# Shaping a nanobody against a YkgJ family protein

The target is a YkgJ family cysteine cluster protein from a Thermoprotei archaeon.

Target sequence: MQIKVSKNIRKIKFRCVKCGNCCKAFLYEKWRLELYRNEVEYLEKIGYKDFYYQRSGSFFMRTSSHGCYFLQGNRCQLILRHKWYPWNCSLFPLQLVKTAEIIEIRLNPAAEDICNGIGYGKYLNNRIREIINQVKYFMTYGEPDIYGRRFYSRKDE

Starting nanobody: EVQLLESGGGLVQPGGSLRLSCAASGRTFDLVREGWFRQAPGKGREFVATIIIINGRTYYGDSVKGRFTISRDNSKNTAYLQMNSLRAEDTAVYYCAAAIAFAGRDFSESVYDYWGQGTQVTVSS

The site joins two stretches of the target. One includes Ala25, Tyr28 and Trp31. The other offers acidic Glu112 and Asp113, hydrophobic Ile114, and backbone available for hydrogen bonds. Residues are numbered sequentially along each chain, not by an antibody scheme. All structures and binding outcomes here are computed, not measured.

## Trial 1: Ile54Leu

Binder Ile54, in CDR2, rests against target Lys24, Ala25, Tyr28 and Ile114. How does predicted affinity change with Ile54Leu?

It rises, and this variant becomes the current lead. Leucine keeps those contacts except Ala25. Branching farther from the backbone may fit better, though the contacts alone don't explain the gain.

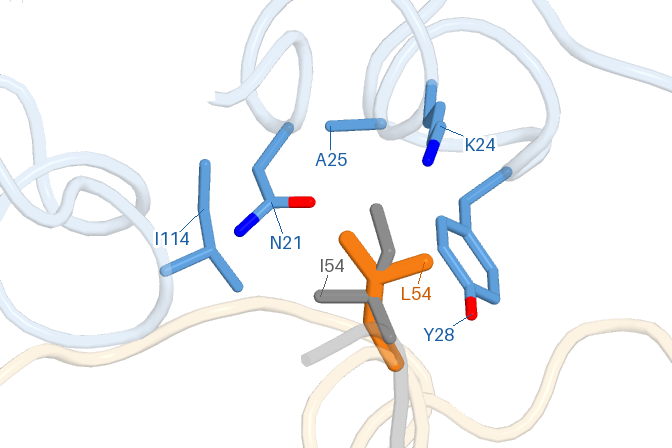
Ile54Leu, old side chain gray and new orange, with target Asn21, Lys24, Ala25, Tyr28 and Ile114 in blue. Throughout, dashed lines are the polar contacts of just the one model drawn; the text follows the consensus of the predictions, so the two can differ.

## Trial 2: Ile52Ser and Phe102Tyr

Binder Ile52 touches target Asp113, while Phe102, in CDR3, spans both target stretches, including Tyr28, Trp31, Pro109 and Ile114. Do Ile52Ser and Phe102Tyr affect binding?

They seem to: predicted binding weakens sharply, and the lead stays. No reliable pose emerges, so we cannot pin the loss on either swap.

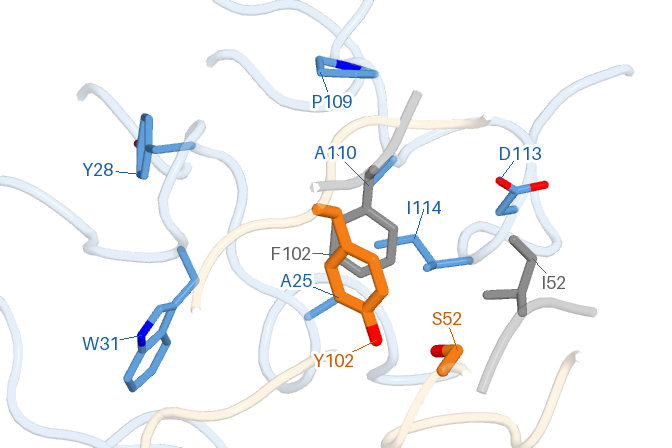
Phe102Tyr and Ile52Ser with target Tyr28, Trp31, Pro109, Asp113 and Ile114.

## Trial 3: Asn55Ile and Tyr59Arg

In CDR2, Asn55 hydrogen-bonds to the backbone of target Asp113 and touches Ile114, while Tyr59 bonds to the backbone of target Glu112. Could Asn55Ile with Tyr59Arg boost binding?

Yes, predicted binding improves, and both carry forward. Ile55 meets target Asn21 and Ile114, Arg59 keeps the backbone bond, and binder Leu54 regains target Ala25. Added hydrophobic surface and a positive charge near the acids could each contribute.

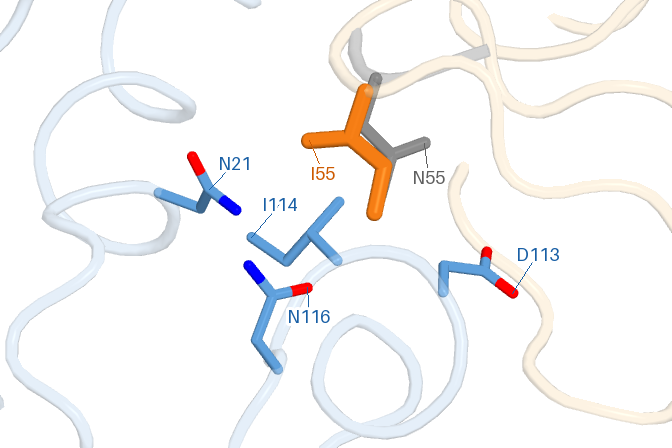
Asn55Ile with target Asn21, Asp113, Ile114 and Asn116.

## Trial 4: Ile52Ser

Binder Ile52 still holds a hydrocarbon side chain against target Asp113. With Ile52Ser alone, is the binder stronger or weaker than the current lead?

Stronger, by prediction, and the swap is kept. Serine retains the contact and adds a hydrogen bond to the Asp113 backbone. Its neighbours shift: Leu54 trades target Lys24 and Ala25 for Asn21, and Ile55 trades Asn21 for Asp113 and Asn116. A smaller residue may let CDR2 settle around the aspartate.

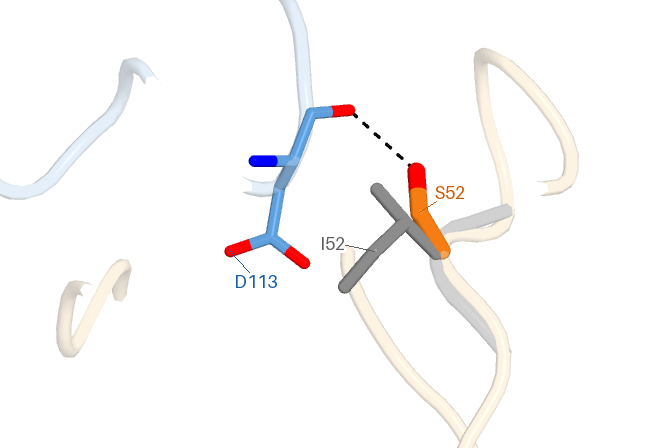
Ile52Ser beside target Asp113, with the old binder laid onto the new pose.

## Trial 5: Leu54Thr and Arg59Asn

Binder Leu54 touches target Asn21 and Ile114, and Arg59 now forms a salt bridge with target Glu112. Weaker or stronger: the binder with Leu54Thr and Arg59Asn?

Far weaker in the prediction, so both are dropped. There is no trustworthy complex to inspect, but lost hydrophobic bulk and lost charge are both plausible causes.

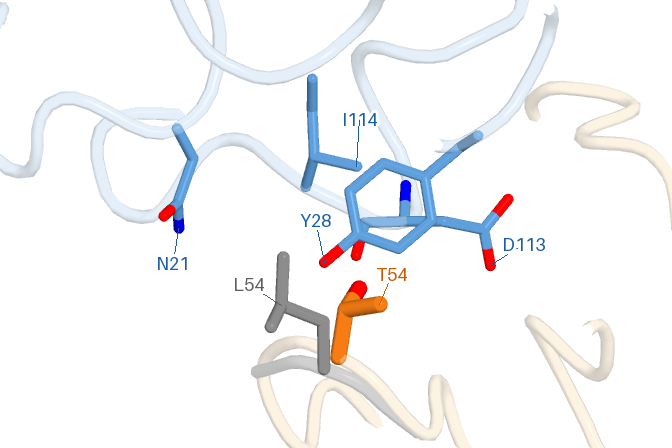
Leu54Thr laid onto the earlier design's pose, with target Asn21, Tyr28, Asp113 and Ile114.

## Trial 6: Ile55Gln and Phe107Arg

Binder Ile55 lies against target Asp113, Ile114 and Asn116, and CDR3's Phe107 against target Glu112. What happens to predicted affinity with Ile55Gln and Phe107Arg?

It falls steeply, and the lead stands. The pose is unresolved. Both swaps replace nonpolar surface with polar groups, which may cost more than another charge near Glu112 can repay.

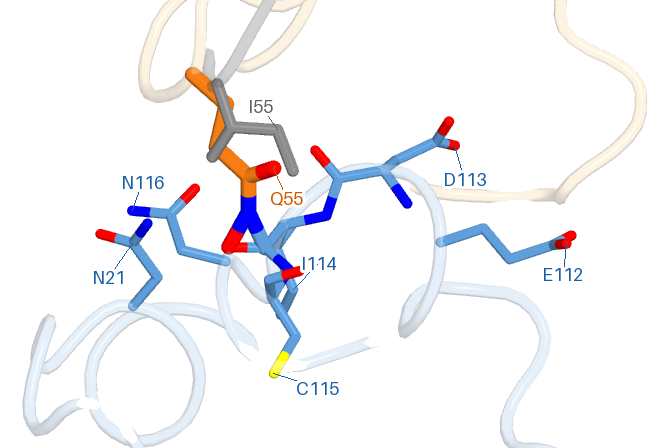
Ile55Gln with target Asn21, Asp113, Ile114 and Asn116.

## Trial 7: Gly104Ala

Gly104, in CDR3, shares a backbone-to-backbone hydrogen bond with target Pro109. Does Gly104Ala affect binding?

It doesn't appear to: predicted binding stays about level, and glycine remains. Alanine keeps the bond and adds contact with Pro109, so a methyl group seems to fit without offering much.

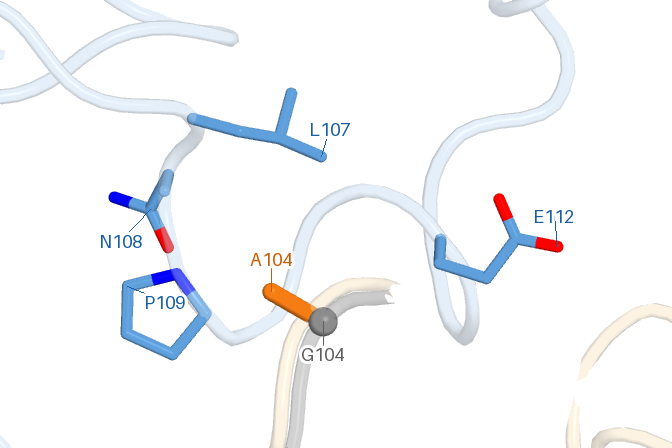
Gly104Ala with target Leu107, Asn108, Pro109 and Glu112.

## Trial 8: Phe102Lys

Binder Phe102 contacts target Tyr28, Glu29, Pro109, Ala110, Asp113 and Ile114, and its backbone bonds to Glu29. With those acids nearby, could Phe102Lys boost binding?

No, it is predicted to reduce binding greatly, and it is discarded. No dependable pose is found. A flexible, charged chain probably cannot replace a broad ring on this partly hydrophobic surface.

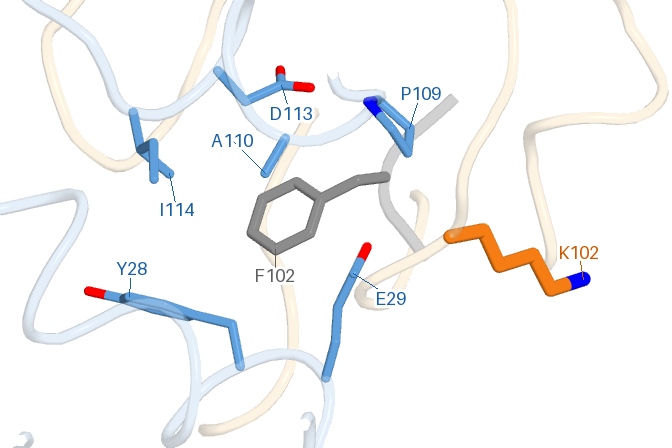
Phe102Lys laid onto the earlier design's pose, with target Tyr28, Glu29, Pro109 and Asp113.

## Trial 9: Arg59Tyr

Arg59Tyr restores the starting residue where the binder's arginine pairs with target Glu112. Is this variant stronger or weaker than the current lead?

Weaker, as modelled, so arginine stays. Tyrosine offers Glu112 a hydrogen bond in place of the salt bridge. Binder Arg105 also loses target Leu107, and binder Phe107 loses Glu112. Charge pairing here likely helps seat CDR3 as well.

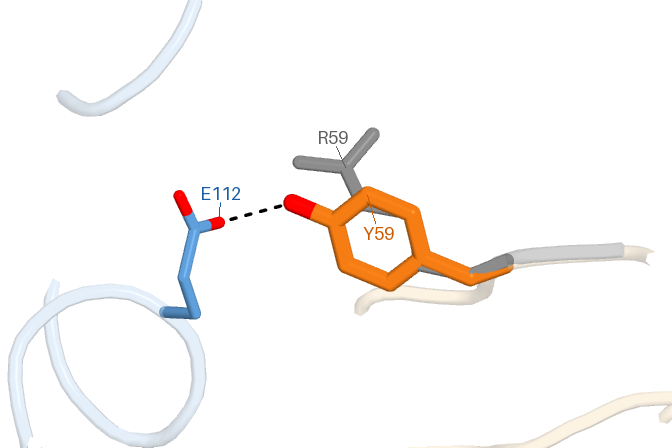
Arg59Tyr beside target Glu112.

## Trial 10: Ile55Val and Phe102Ser

Binder Ile55 covers target Asp113, Ile114 and Asn116, while Phe102 bridges the two target stretches. Weaker or stronger: the binder trimmed by Ile55Val and Phe102Ser?

Weaker, by computation, and neither is kept. Valine retains isoleucine's partners. Serine hydrogen-bonds to target Glu29 and Asp113 and touches Ala110, but gives up Tyr28, Pro109 and Ile114. The missing ring is a plausible cause, though the swaps are not separated.

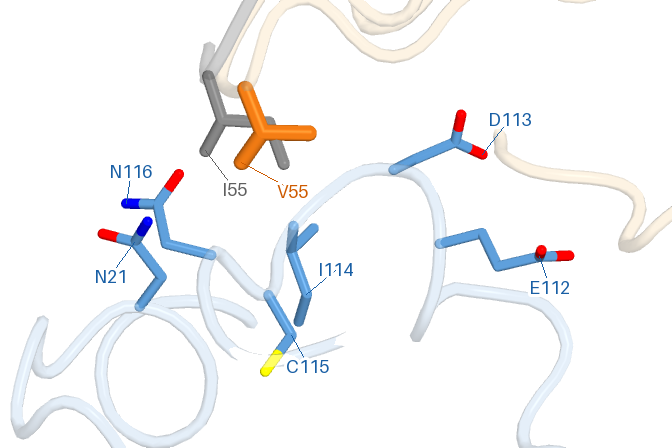
Ile55Val with target Asn21, Asp113, Ile114 and Asn116.

## Trial 11: Glu34Gln and Phe102Tyr

Glu34, in CDR1, has no steady target contact, while binder Phe102 reaches from target Tyr28 and Glu29 across to Ile114. How does predicted affinity respond to Glu34Gln with Phe102Tyr?

It rises, and both join the lead. Gln34 also lacks a steady contact. Tyr102 exchanges target Tyr28 and Glu29 for Lys30 and Trp31, keeping Pro109, Ala110, Asp113 and Ile114. Binder Leu54 gains target Phe26, while Ser52 loses its bond to the target backbone.

The ring may sit better, or removing a negative charge may suit this acidic site. Ser52 and Tyr102, which fared badly in trial 2, now coexist, so their surroundings seem to matter.

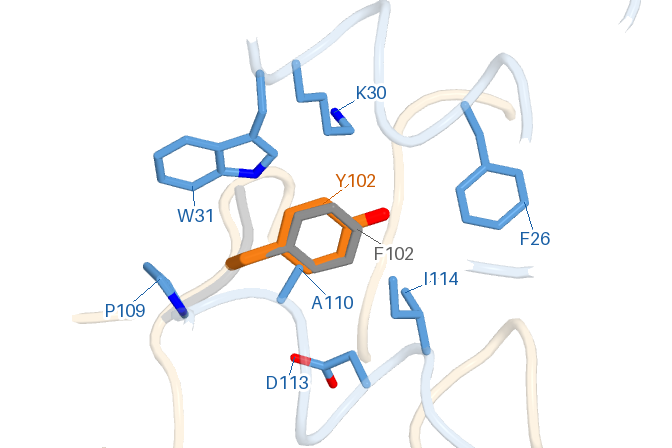
Phe102Tyr with target Phe26, Lys30, Trp31, Pro109 and Ile114.

## Trial 12: Leu54Phe

Binder Leu54 nestles among target Asn21, Phe26 and Ile114. Does enlarging it with Leu54Phe affect binding?

It seems to: predicted binding weakens, and leucine stays. Phenylalanine keeps only Ile114. Since leucine also outdoes isoleucine, shape appears to matter here beyond hydrophobicity.

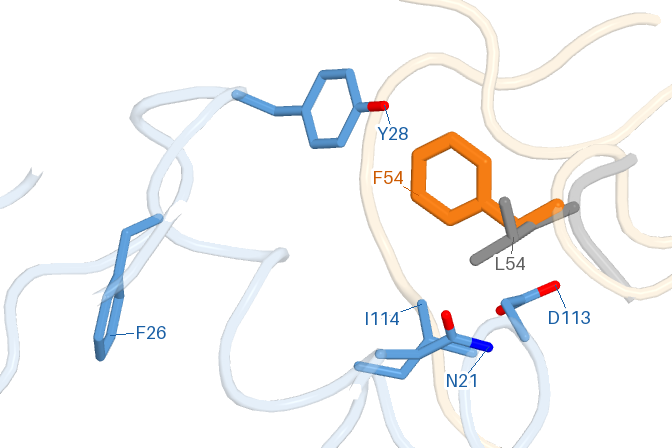
Leu54Phe with target Asn21, Phe26, Tyr28 and Ile114.

## Trial 13: Ile55Asn and Arg59Tyr

Binder Ile55 touches target Asp113, Ile114 and Asn116, and Arg59 pairs with target Glu112. Could the reversions Ile55Asn and Arg59Tyr boost binding?

No, predicted binding drops heavily, and the lead holds. Asparagine bonds to the target backbone at Glu112 and Asp113 but leaves Ile114 and Asn116, and tyrosine merely touches Glu112. The loss exceeds that from Arg59Tyr alone, suggesting Ile55 matters too, although the lead has changed since then.

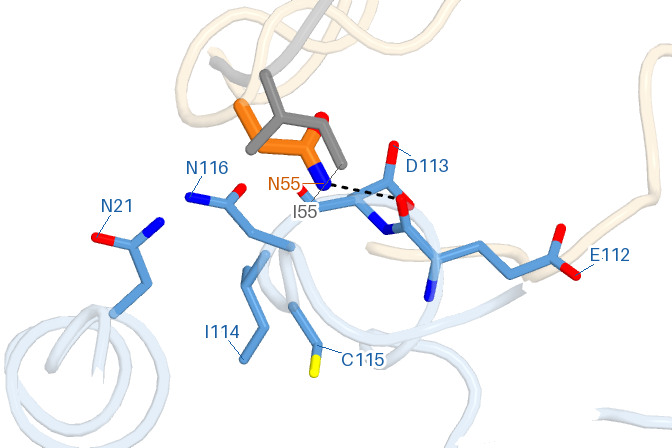
Ile55Asn with target Glu112, Asp113, Ile114 and Asn116.

## Trial 14: Ser52Glu and Ala103Ile

Binder Ser52 sits against target Asp113, and CDR3's Ala103 only grazes target Pro109 and Asp113. With Ser52Glu and Ala103Ile, is the binder stronger or weaker than the current lead?

Much weaker, by prediction, and both are set aside. Without a credible pose, we can only suspect that glutamate repels Asp113 or that isoleucine crowds the interface.

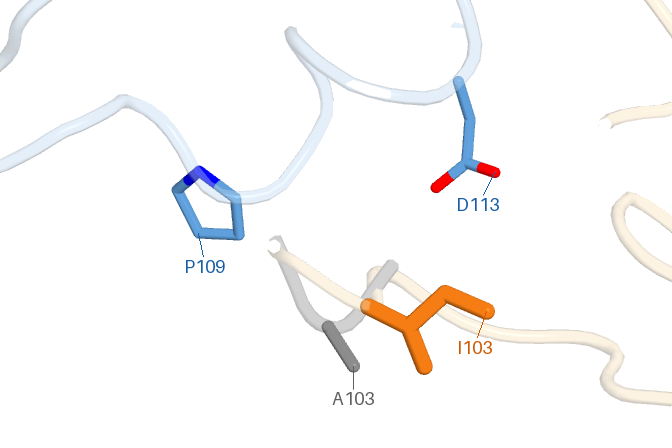
Ala103Ile laid onto the earlier design's pose, with target Pro109 and Asp113.

## Trial 15: Arg33Lys

Arg33, in CDR1, leans on target Asp113 and forms a salt bridge with it. Weaker or stronger: the binder with charge-preserving Arg33Lys?

Far weaker, as computed, so arginine remains. The variant finds no convincing placement. Charge alone seems insufficient, perhaps because lysine lacks arginine's reach and its flat array of hydrogen-bond donors.

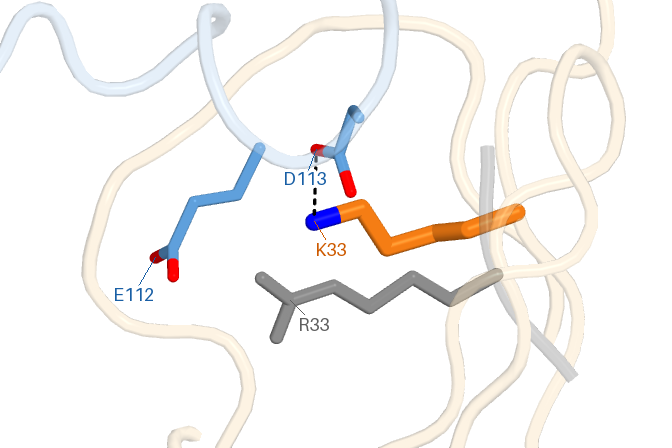
Arg33Lys with target Glu112 and Asp113.

## Trial 16: Arg57Ile and Gly104Tyr

Arg57, in CDR2, hydrogen-bonds to the target backbone at Glu112, Cys115 and Ile118, while binder Gly104 bonds to target Pro109. What do Arg57Ile and Gly104Tyr do to predicted affinity?

It plunges, and the lead is unchanged. The pose is uncertain, but isoleucine's side chain cannot make arginine's bonds, and tyrosine may overfill a space that tolerates alanine.

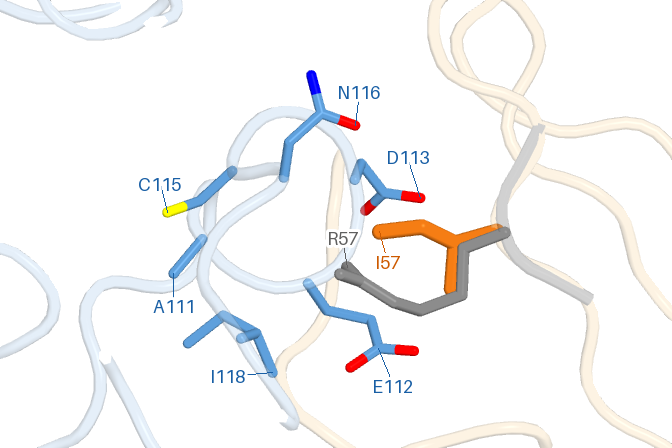
Arg57Ile laid onto the earlier design's pose, with target Glu112, Cys115, Asn116 and Ile118.

## Trial 17: Ser52Thr and Arg57Tyr

Binder Ser52 touches target Asp113, and Arg57 grips the target backbone while resting on Ile118. Do Ser52Thr and Arg57Tyr affect binding?

They seem to: predicted binding weakens greatly, and neither is adopted. No firm pose results. Tyrosine's lone hydroxyl probably cannot reproduce arginine's bonds, and threonine, branched like the original isoleucine, may crowd Asp113.

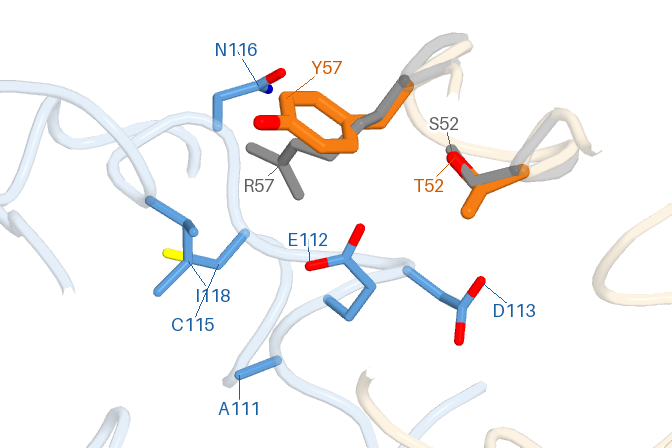
Arg57Tyr and Ser52Thr laid onto the earlier design's pose, with target Glu112, Asp113, Cys115 and Ile118.

## What this target wants

The best design comes from trial 11 and carries Glu34Gln, Ile52Ser, Ile54Leu, Asn55Ile, Tyr59Arg and Phe102Tyr. It is predicted to bind far better than the start, with a confidently modelled interface.

Final sequence: EVQLLESGGGLVQPGGSLRLSCAASGRTFDLVRQGWFRQAPGKGREFVATISILIGRTRYGDSVKGRFTISRDNSKNTAYLQMNSLRAEDTAVYYCAAAIAYAGRDFSESVYDYWGQGTQVTVSS

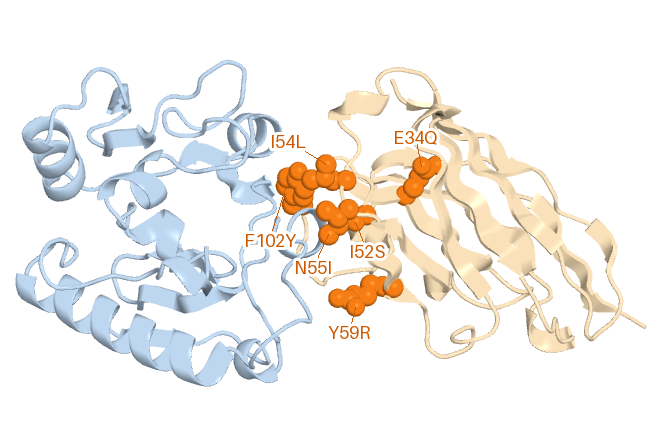
The final complex, target pale blue and binder pale orange, with side chains that differ from the start as orange spheres.

The predictions favor arginines around the target's acidic stretch. Binder Arg33 pairs with target Asp113, Arg59 pairs with target Glu112, and Arg57 holds the adjoining backbone. Binder Arg105, never varied, also forms a salt bridge with Glu112, which binder Phe107 touches as well.

Around target Ile114, they favor hydrophobic surface of the right shape: leucine at binder position 54, isoleucine at 55, and an aromatic ring at 102 spanning both stretches. Small residues suit the close approaches, with serine at 52 beside target Asp113 and glycine or alanine at 104 beside target Pro109.

Single swaps argue against lysine at 33 or 102, phenylalanine at 54 and tyrosine at 59. Paired swaps warn, less specifically, against replacing Arg57, making 55 polar, putting an acid at 52, or adding large side chains at 103 or 104.